User: Which surface of the target does this nanobody cover, and what holds it there? The target is a transcriptional regulator from Gallaecimonas, possibly one domain of it.
Target sequence: MNQSLQFLDAAVFDEASGSIRLDATFNGWRIPCYFHASWFDESQLLAAQADDLINREQLRMEDVIEEALAAEALDVQGELHFD
Starting nanobody: DVQLVESGGGLVQPGGSLRLSCAASESLSPFSILAWYRQGPGEQRELVAVIVAGDRTNYADSVKGRFTISRDNAKNMVYLLMSNLRPEDTAVYYCNRFGHRPWGQGTQVTVSS

Here is the predicted structure of the unmutated complex.
């Protein structure tokens, strides 16, 4: 087993960025991942929406993180941003 | 709503070159993860090339050294320059942002004598 992807923390609304944050742990490294409003087809995310969006979309969010890690698509900050 | 439209496909001989274009209907965020995918007859769609912020790129092993992904933010364009084409590169090529659905119509590339 050469790769291990886990989501050890819950997805949460990140007030600083106005996005939903879901951190991945990949082969022992923590990868911050941010899902911005347009990824959810919204013009803006509000904290009150976050639990519903997370509940509906978390499997899709996890799938795209896995795809991006397999593609080695981390940015220069070591993060993933989806819009 | 941002839409991505592929173009530039065609029939080309082995060893030839082709540039695919992907036009965005609106400005894309500079942090967008943009990719080209392809799907050959009876095959699953596969990732071909990805570009992220800061001009970082990555490629499928089957196309490394032959294909180049690029973007022009001023024109809202993503490109795939394909060189030294082979029959196994025959596929419908798709441009998309990671995690987005639905897919566009794609553009057909056919490499044949």

Reply: It covers a helical face with a greasy patch (the target's V64, A68 and A71), the neighbouring strand residues H81 and F82, and a loop around A73 and L74. Acidic residues, notably the target's E67 and D83, fringe it. Everything here, structures and outcomes alike, is computed; nothing has been measured. Numbers run straight along each chain, not by an antibody scheme.

In the starting model, the binder's F98 (CDR3) fills the greasy patch, while F31 and S32 (CDR1) and R97 (CDR3) meet D83. Binder V52 and R56 (CDR2) cover the loop. This design is the first incumbent, and each change is judged against the incumbent of the moment.

User: Start in CDR2, where V52 rests against the target's A73. What does V52->I do?

Reply: The mutant scores below the incumbent, which stays. V52 makes a small greasy contact with A73; with I52 the prediction no longer settles on a reliable placement. Isoleucine is just as greasy, so its extra bulk may be the problem, though the contacts can't confirm that.

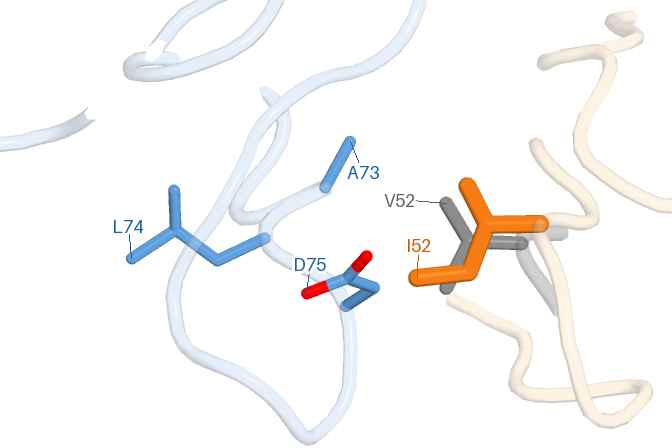
V52->I beside the target's A73, L74 and D75, with the old side chain gray, the new one orange and the target's residues blue. In every panel, a dashed line is a polar contact in that particular model; the text follows the consensus of the predictions, so the two can differ.

User: In CDR3, G99 bonds through its backbone to the target's R60. What about G99->F?

Reply: The modelled interface deteriorates sharply, and the incumbent stays. Glycine has no side chain, whereas phenylalanine brings a large ring to a spot beside the target's helices. No dependable pose remains, perhaps because there is little room for it.

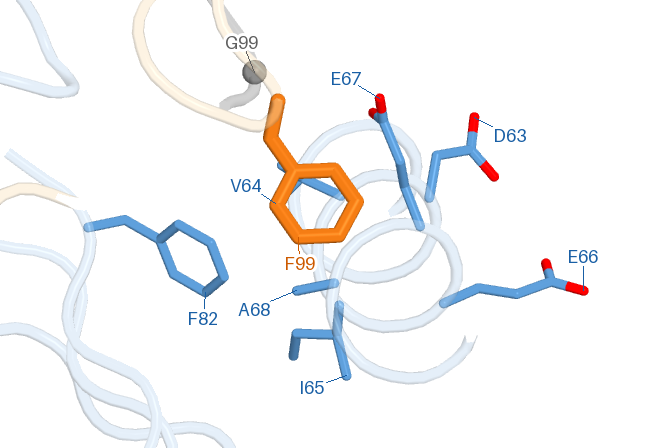
G99->F, laid onto the earlier design's pose, near the target's V64, E67, A68 and F82.

User: And an acidic side chain at the same place, G99->E?

Reply: This mutant, too, is predicted to bind much worse, so G99 remains. The target's R60 could in principle attract a glutamate, but D63, E66 and E67 are also nearby. Since F99 fails as well, the simplest inference is that this position tolerates added side-chain bulk poorly, whatever its charge.

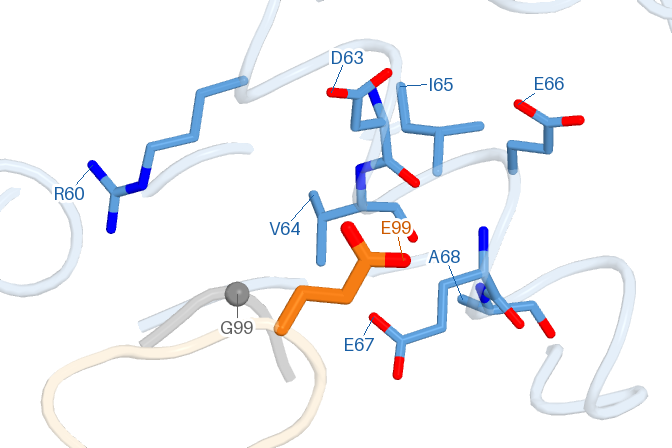
G99->E, laid onto the earlier design's pose, near the target's R60, D63, E66 and E67.

User: Back to CDR2: V50 lies near the target's A71 and A73. How does V50->Y fare?

Reply: It lands far below the incumbent and is dropped. V50 has only a faint contact with those two alanines, yet replacing it leaves the model without a trustworthy pose. Tyrosine is much larger than valine, so crowding against the helix end is a plausible cause.

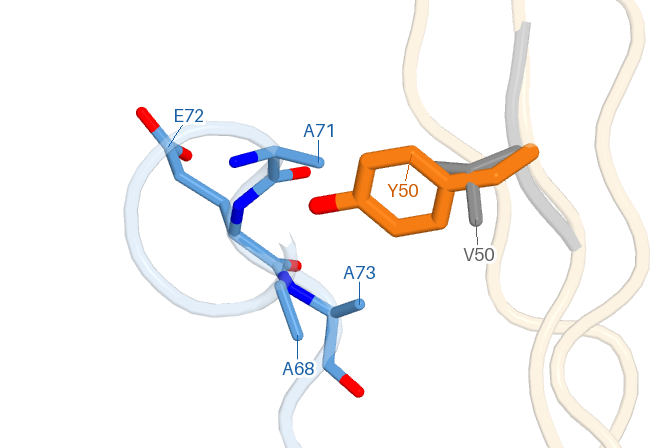
V50->Y, laid onto the earlier design's pose, by the target's A68, A71, E72 and A73.

User: R56, also in CDR2, reaches the loop. What happens with R56->W?

Reply: The computed binding drops heavily, and R56 is kept. The arginine side chain hydrogen-bonds to the backbone of the target's L74 and lies against V76. Tryptophan offers a broad ring but no positive charge, and the binding pose becomes uncertain. Losing the charged, hydrogen-bonding group probably matters here.

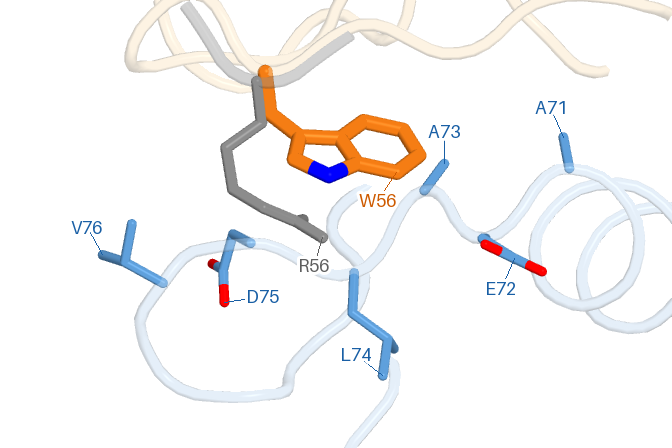
R56->W at the target loop, with A71, E72, A73, L74, D75 and V76 drawn.

User: In CDR1, S32 hydrogen-bonds to the target's D83. What does S32->A do?

Reply: It is predicted to bind worse, so the serine stays. Alanine is nearly the same size but cannot make the side-chain hydrogen bond to D83, and the pose is no longer firm. The loss of that polar partner is the likely reason.

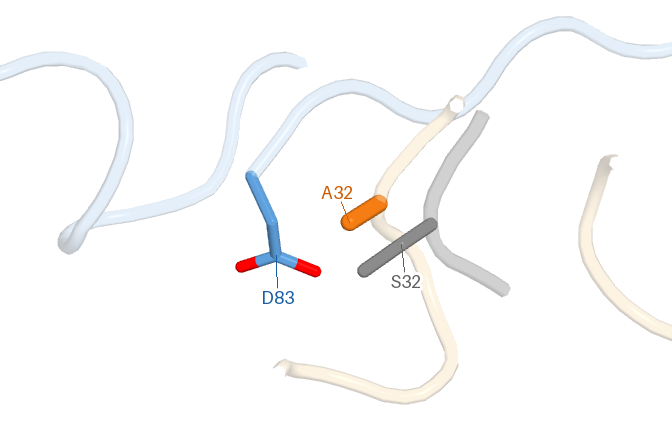
S32->A facing the target's D83.

User: Its neighbour F31 touches the target's H36, H81 and D83. What about F31->I?

Reply: The modelled interface improves, and this mutant becomes the incumbent. I31 keeps all three contacts without an aromatic ring, and the binder's H100 now also rests on the target's W39. That added contact may help, but the contacts at position 31 itself don't explain the gain.

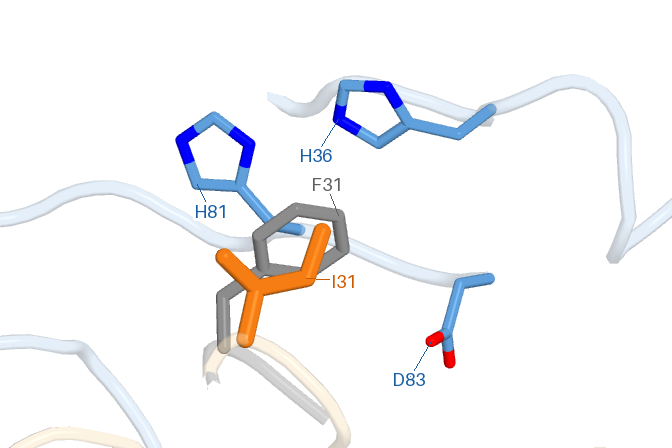
F31->I against the target's H36, H81 and D83.

User: With I31 in place, F98 in CDR3 still fills the greasy patch. How does F98->I compare?

Reply: It scores above the incumbent and takes its place, so the design now carries I31 and I98. The new side chain still covers the target's V64, E67, A68 and F82, though it gives up A71. The backbone bond from G99 to R60 disappears too. With contacts only lost, the list doesn't explain the improvement; a more compact greasy group may simply fit better.

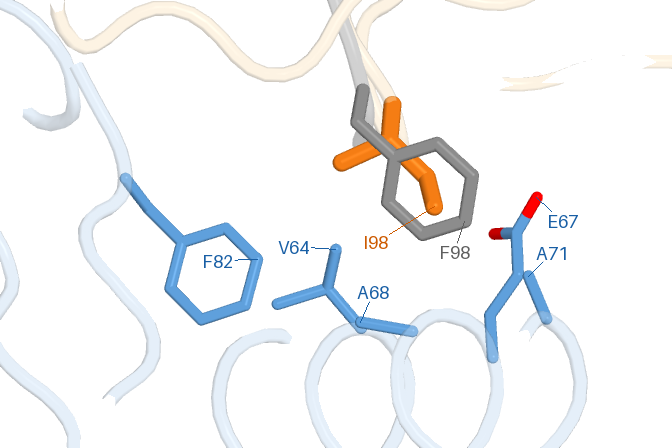
F98->I over the target's V64, E67, A68, A71 and F82.

User: Return to position 31, now isoleucine. Would I31->H do something useful near D83?

Reply: No: the prediction falls far below the incumbent, and I31 stays. H31 keeps only H81 of the target's three residues. Binder S29 picks up a hydrogen bond to D83 and I33 reaches A73, but I98 lets go of F82. A more polar side chain seems a poor substitute for isoleucine here.

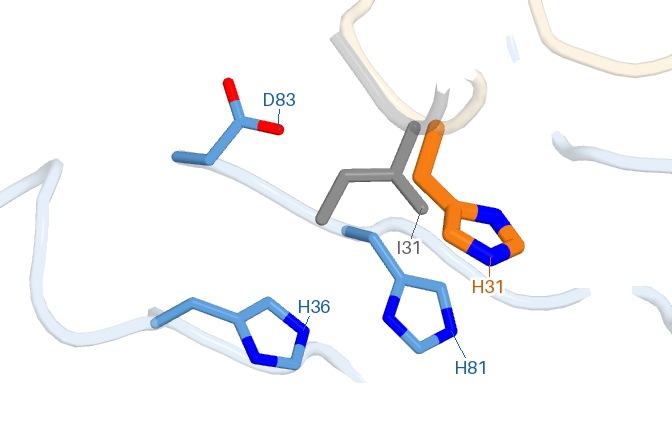
I31->H near the target's H36, H81 and D83.

User: Threonine is branched like isoleucine but carries a hydroxyl. What of I31->T?

Reply: It is also predicted to bind far worse, and is not carried forward. T31 does hydrogen-bond to the target's D83, and S29, I33 and N58 gain contacts elsewhere. Against that, I98 loses F82 and H100 loses W39. The new polar bond apparently doesn't repay the lost greasy contact.

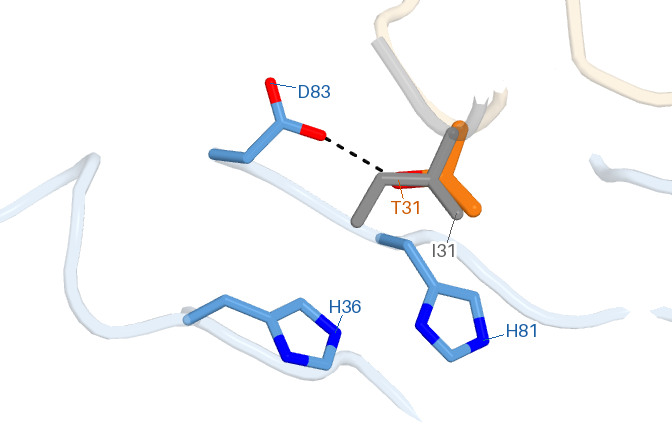
I31->T near the target's H36, H81 and D83.

User: Then a small, purely nonpolar choice, I31->A?

Reply: The computed interface again deteriorates badly, leaving I31 in the incumbent. A31 only grazes the target's H81, and the contacts from I98 to F82 and from H100 to W39 vanish. Alanine is nonpolar but short, so this site seems to need greasy bulk as well as greasy character.

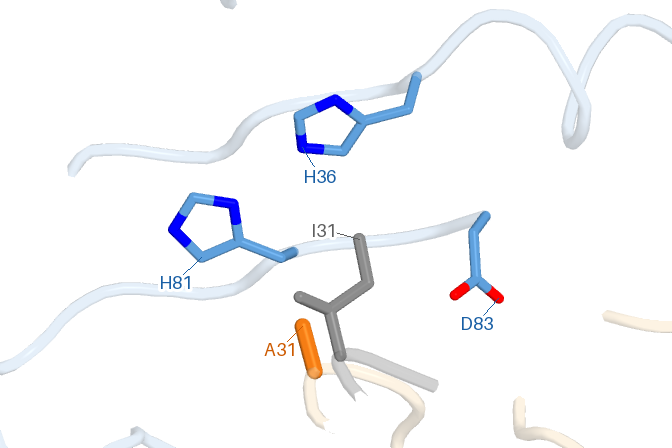
I31->A near the target's H36, H81 and D83.

User: What if the side chain over the greasy patch is removed altogether, I98->G?

Reply: The result is a steep predicted loss, and I98 remains. Glycine leaves nothing to cover the target's V64, E67, A68 and F82, and no reliable pose survives. Losing the greasy side chain is the natural explanation, though glycine can also loosen the loop.

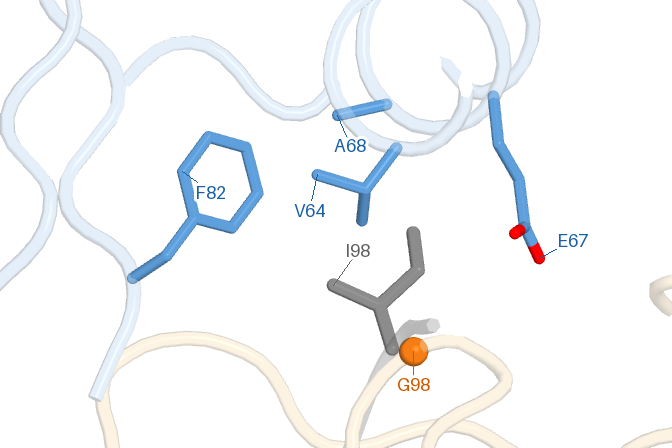
I98->G, laid onto the earlier design's pose, over the target's V64, E67, A68 and F82.

User: Position 32 again, where S32 bonds to the target's D83. What does the long, charged side chain of S32->R do?

Reply: This mutant is predicted to bind better and becomes the incumbent, now with I31, R32 and I98. R32 forms a salt bridge with D83, adds a backbone hydrogen bond to it, hydrogen-bonds to H36 and lies on H81. Nearby, I31 gives up H36, while H100 swaps the backbone of D83 for that of W39. Opposite charge facing D83 is the likely benefit.

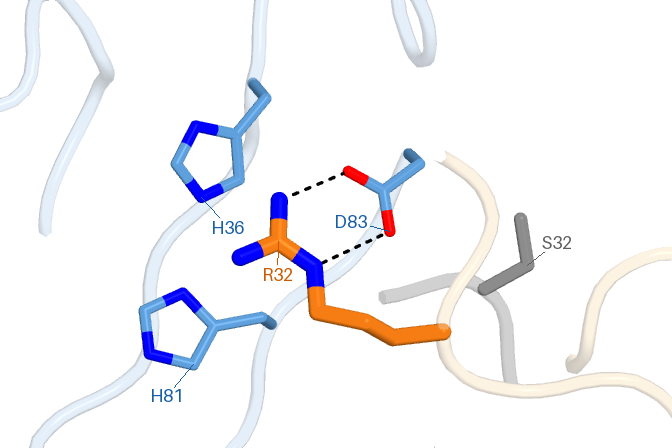
S32->R reaching the target's H36, H81 and D83.

User: Beside it, I33 now touches the target's A73 and F82. Does trimming one carbon, I33->V, matter?

Reply: It does: the mutant scores far below the incumbent, and I33 stays. V33 loses its hold on F82 and only skims A73 and H81. R32 spreads further over H36 and D83, but H100 loses its bond to W39's backbone. The shorter side chain probably fills the space less well.

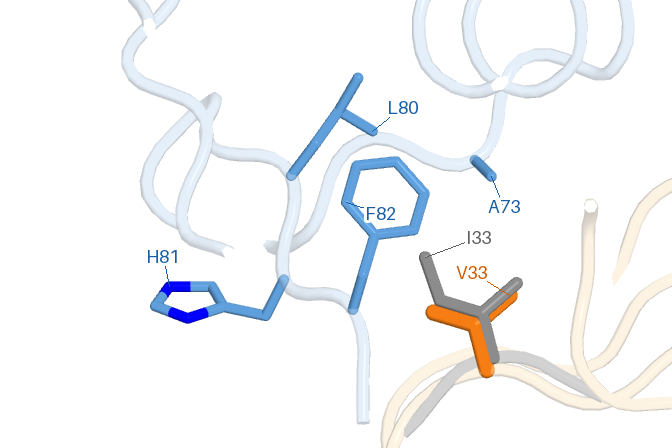
I33->V near the target's A73, L80, H81 and F82.

User: In CDR3, R97 hydrogen-bonds to the backbone of the target's S38 and D83. With R32 also at D83, is R97->S tolerated?

Reply: Apparently not; predicted binding worsens greatly, and R97 is retained. S97 makes no lasting contact with the target. R32 presses closer to H36 and D83, and H100 finds R60, but neither makes up for it. Serine is too short and uncharged to replace arginine, so the two arginines don't look redundant.

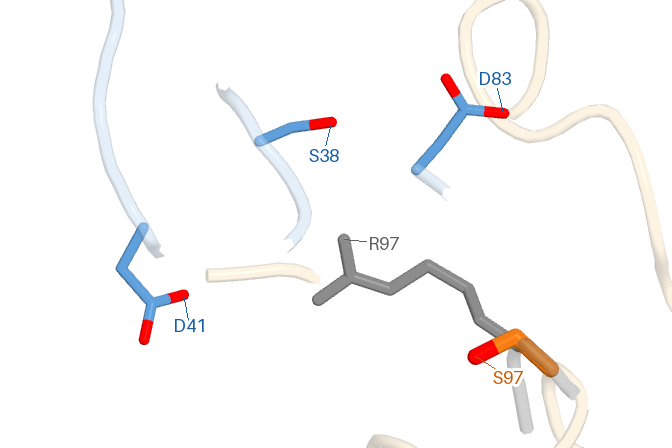
R97->S near the target's S38, D41 and D83.

User: V52 now touches the target's D75 as well as A73. How does V52->Y do?

Reply: The modelled interface deteriorates strongly, and valine stays. Tyrosine could offer a hydroxyl to the loop, but the prediction loses its settled pose. As with I52, a side chain larger than valine may be too bulky for this spot.

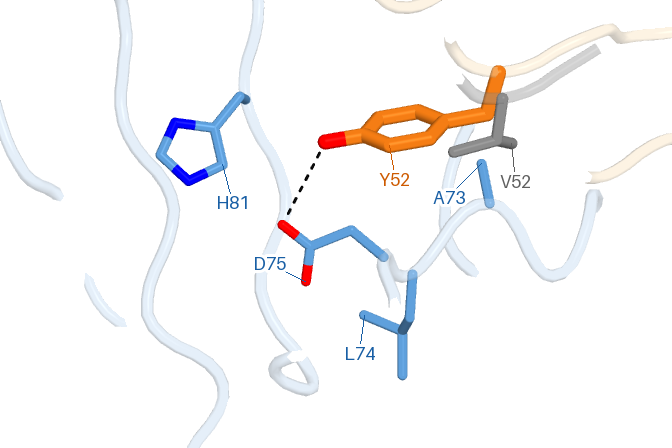
V52->Y near the target's A73, L74, D75 and H81.

User: So which design stands at the end?

Reply: The best is the one carrying F31->I, F98->I and S32->R. It is predicted to bind far better than the start, with a confidently modelled interface.
Final nanobody: DVQLVESGGGLVQPGGSLRLSCAASESLSPIRILAWYRQGPGEQRELVAVIVAGDRTNYADSVKGRFTISRDNAKNMVYLLMSNLRPEDTAVYYCNRIGHRPWGQGTQVTVSS

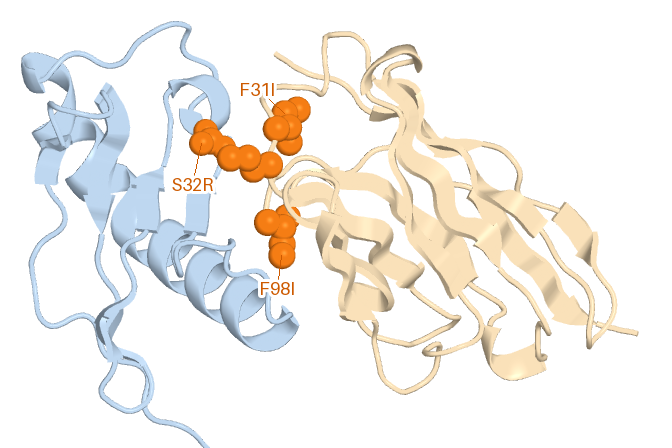
The whole complex, with the target pale blue, the nanobody pale orange and the three changed side chains as orange spheres.

User: What, then, does this target want from a binder?

Reply: The predictions favor compact greasy side chains at its centre and positive charge at its acidic edge.

At binder position 98, a greasy side chain should cover the target's A68 and F82; isoleucine is preferred to phenylalanine, and glycine fails. Position 31 also favors isoleucine: phenylalanine is workable, while histidine, threonine and alanine fall far short. Position 33 favors isoleucine over valine.

Around D83, arginine suits position 32 better than serine, and serine better than alanine. R97 is worth keeping beside it. At the loop, R56 is favored over tryptophan.

Avoid bulk at V50 and V52, and any side chain tried so far at G99. That glycine's bond to R60 isn't essential, since it is lost in a mutant that improves. Why I31 and I98 help remains partly open, because their contacts alone don't account for the gains.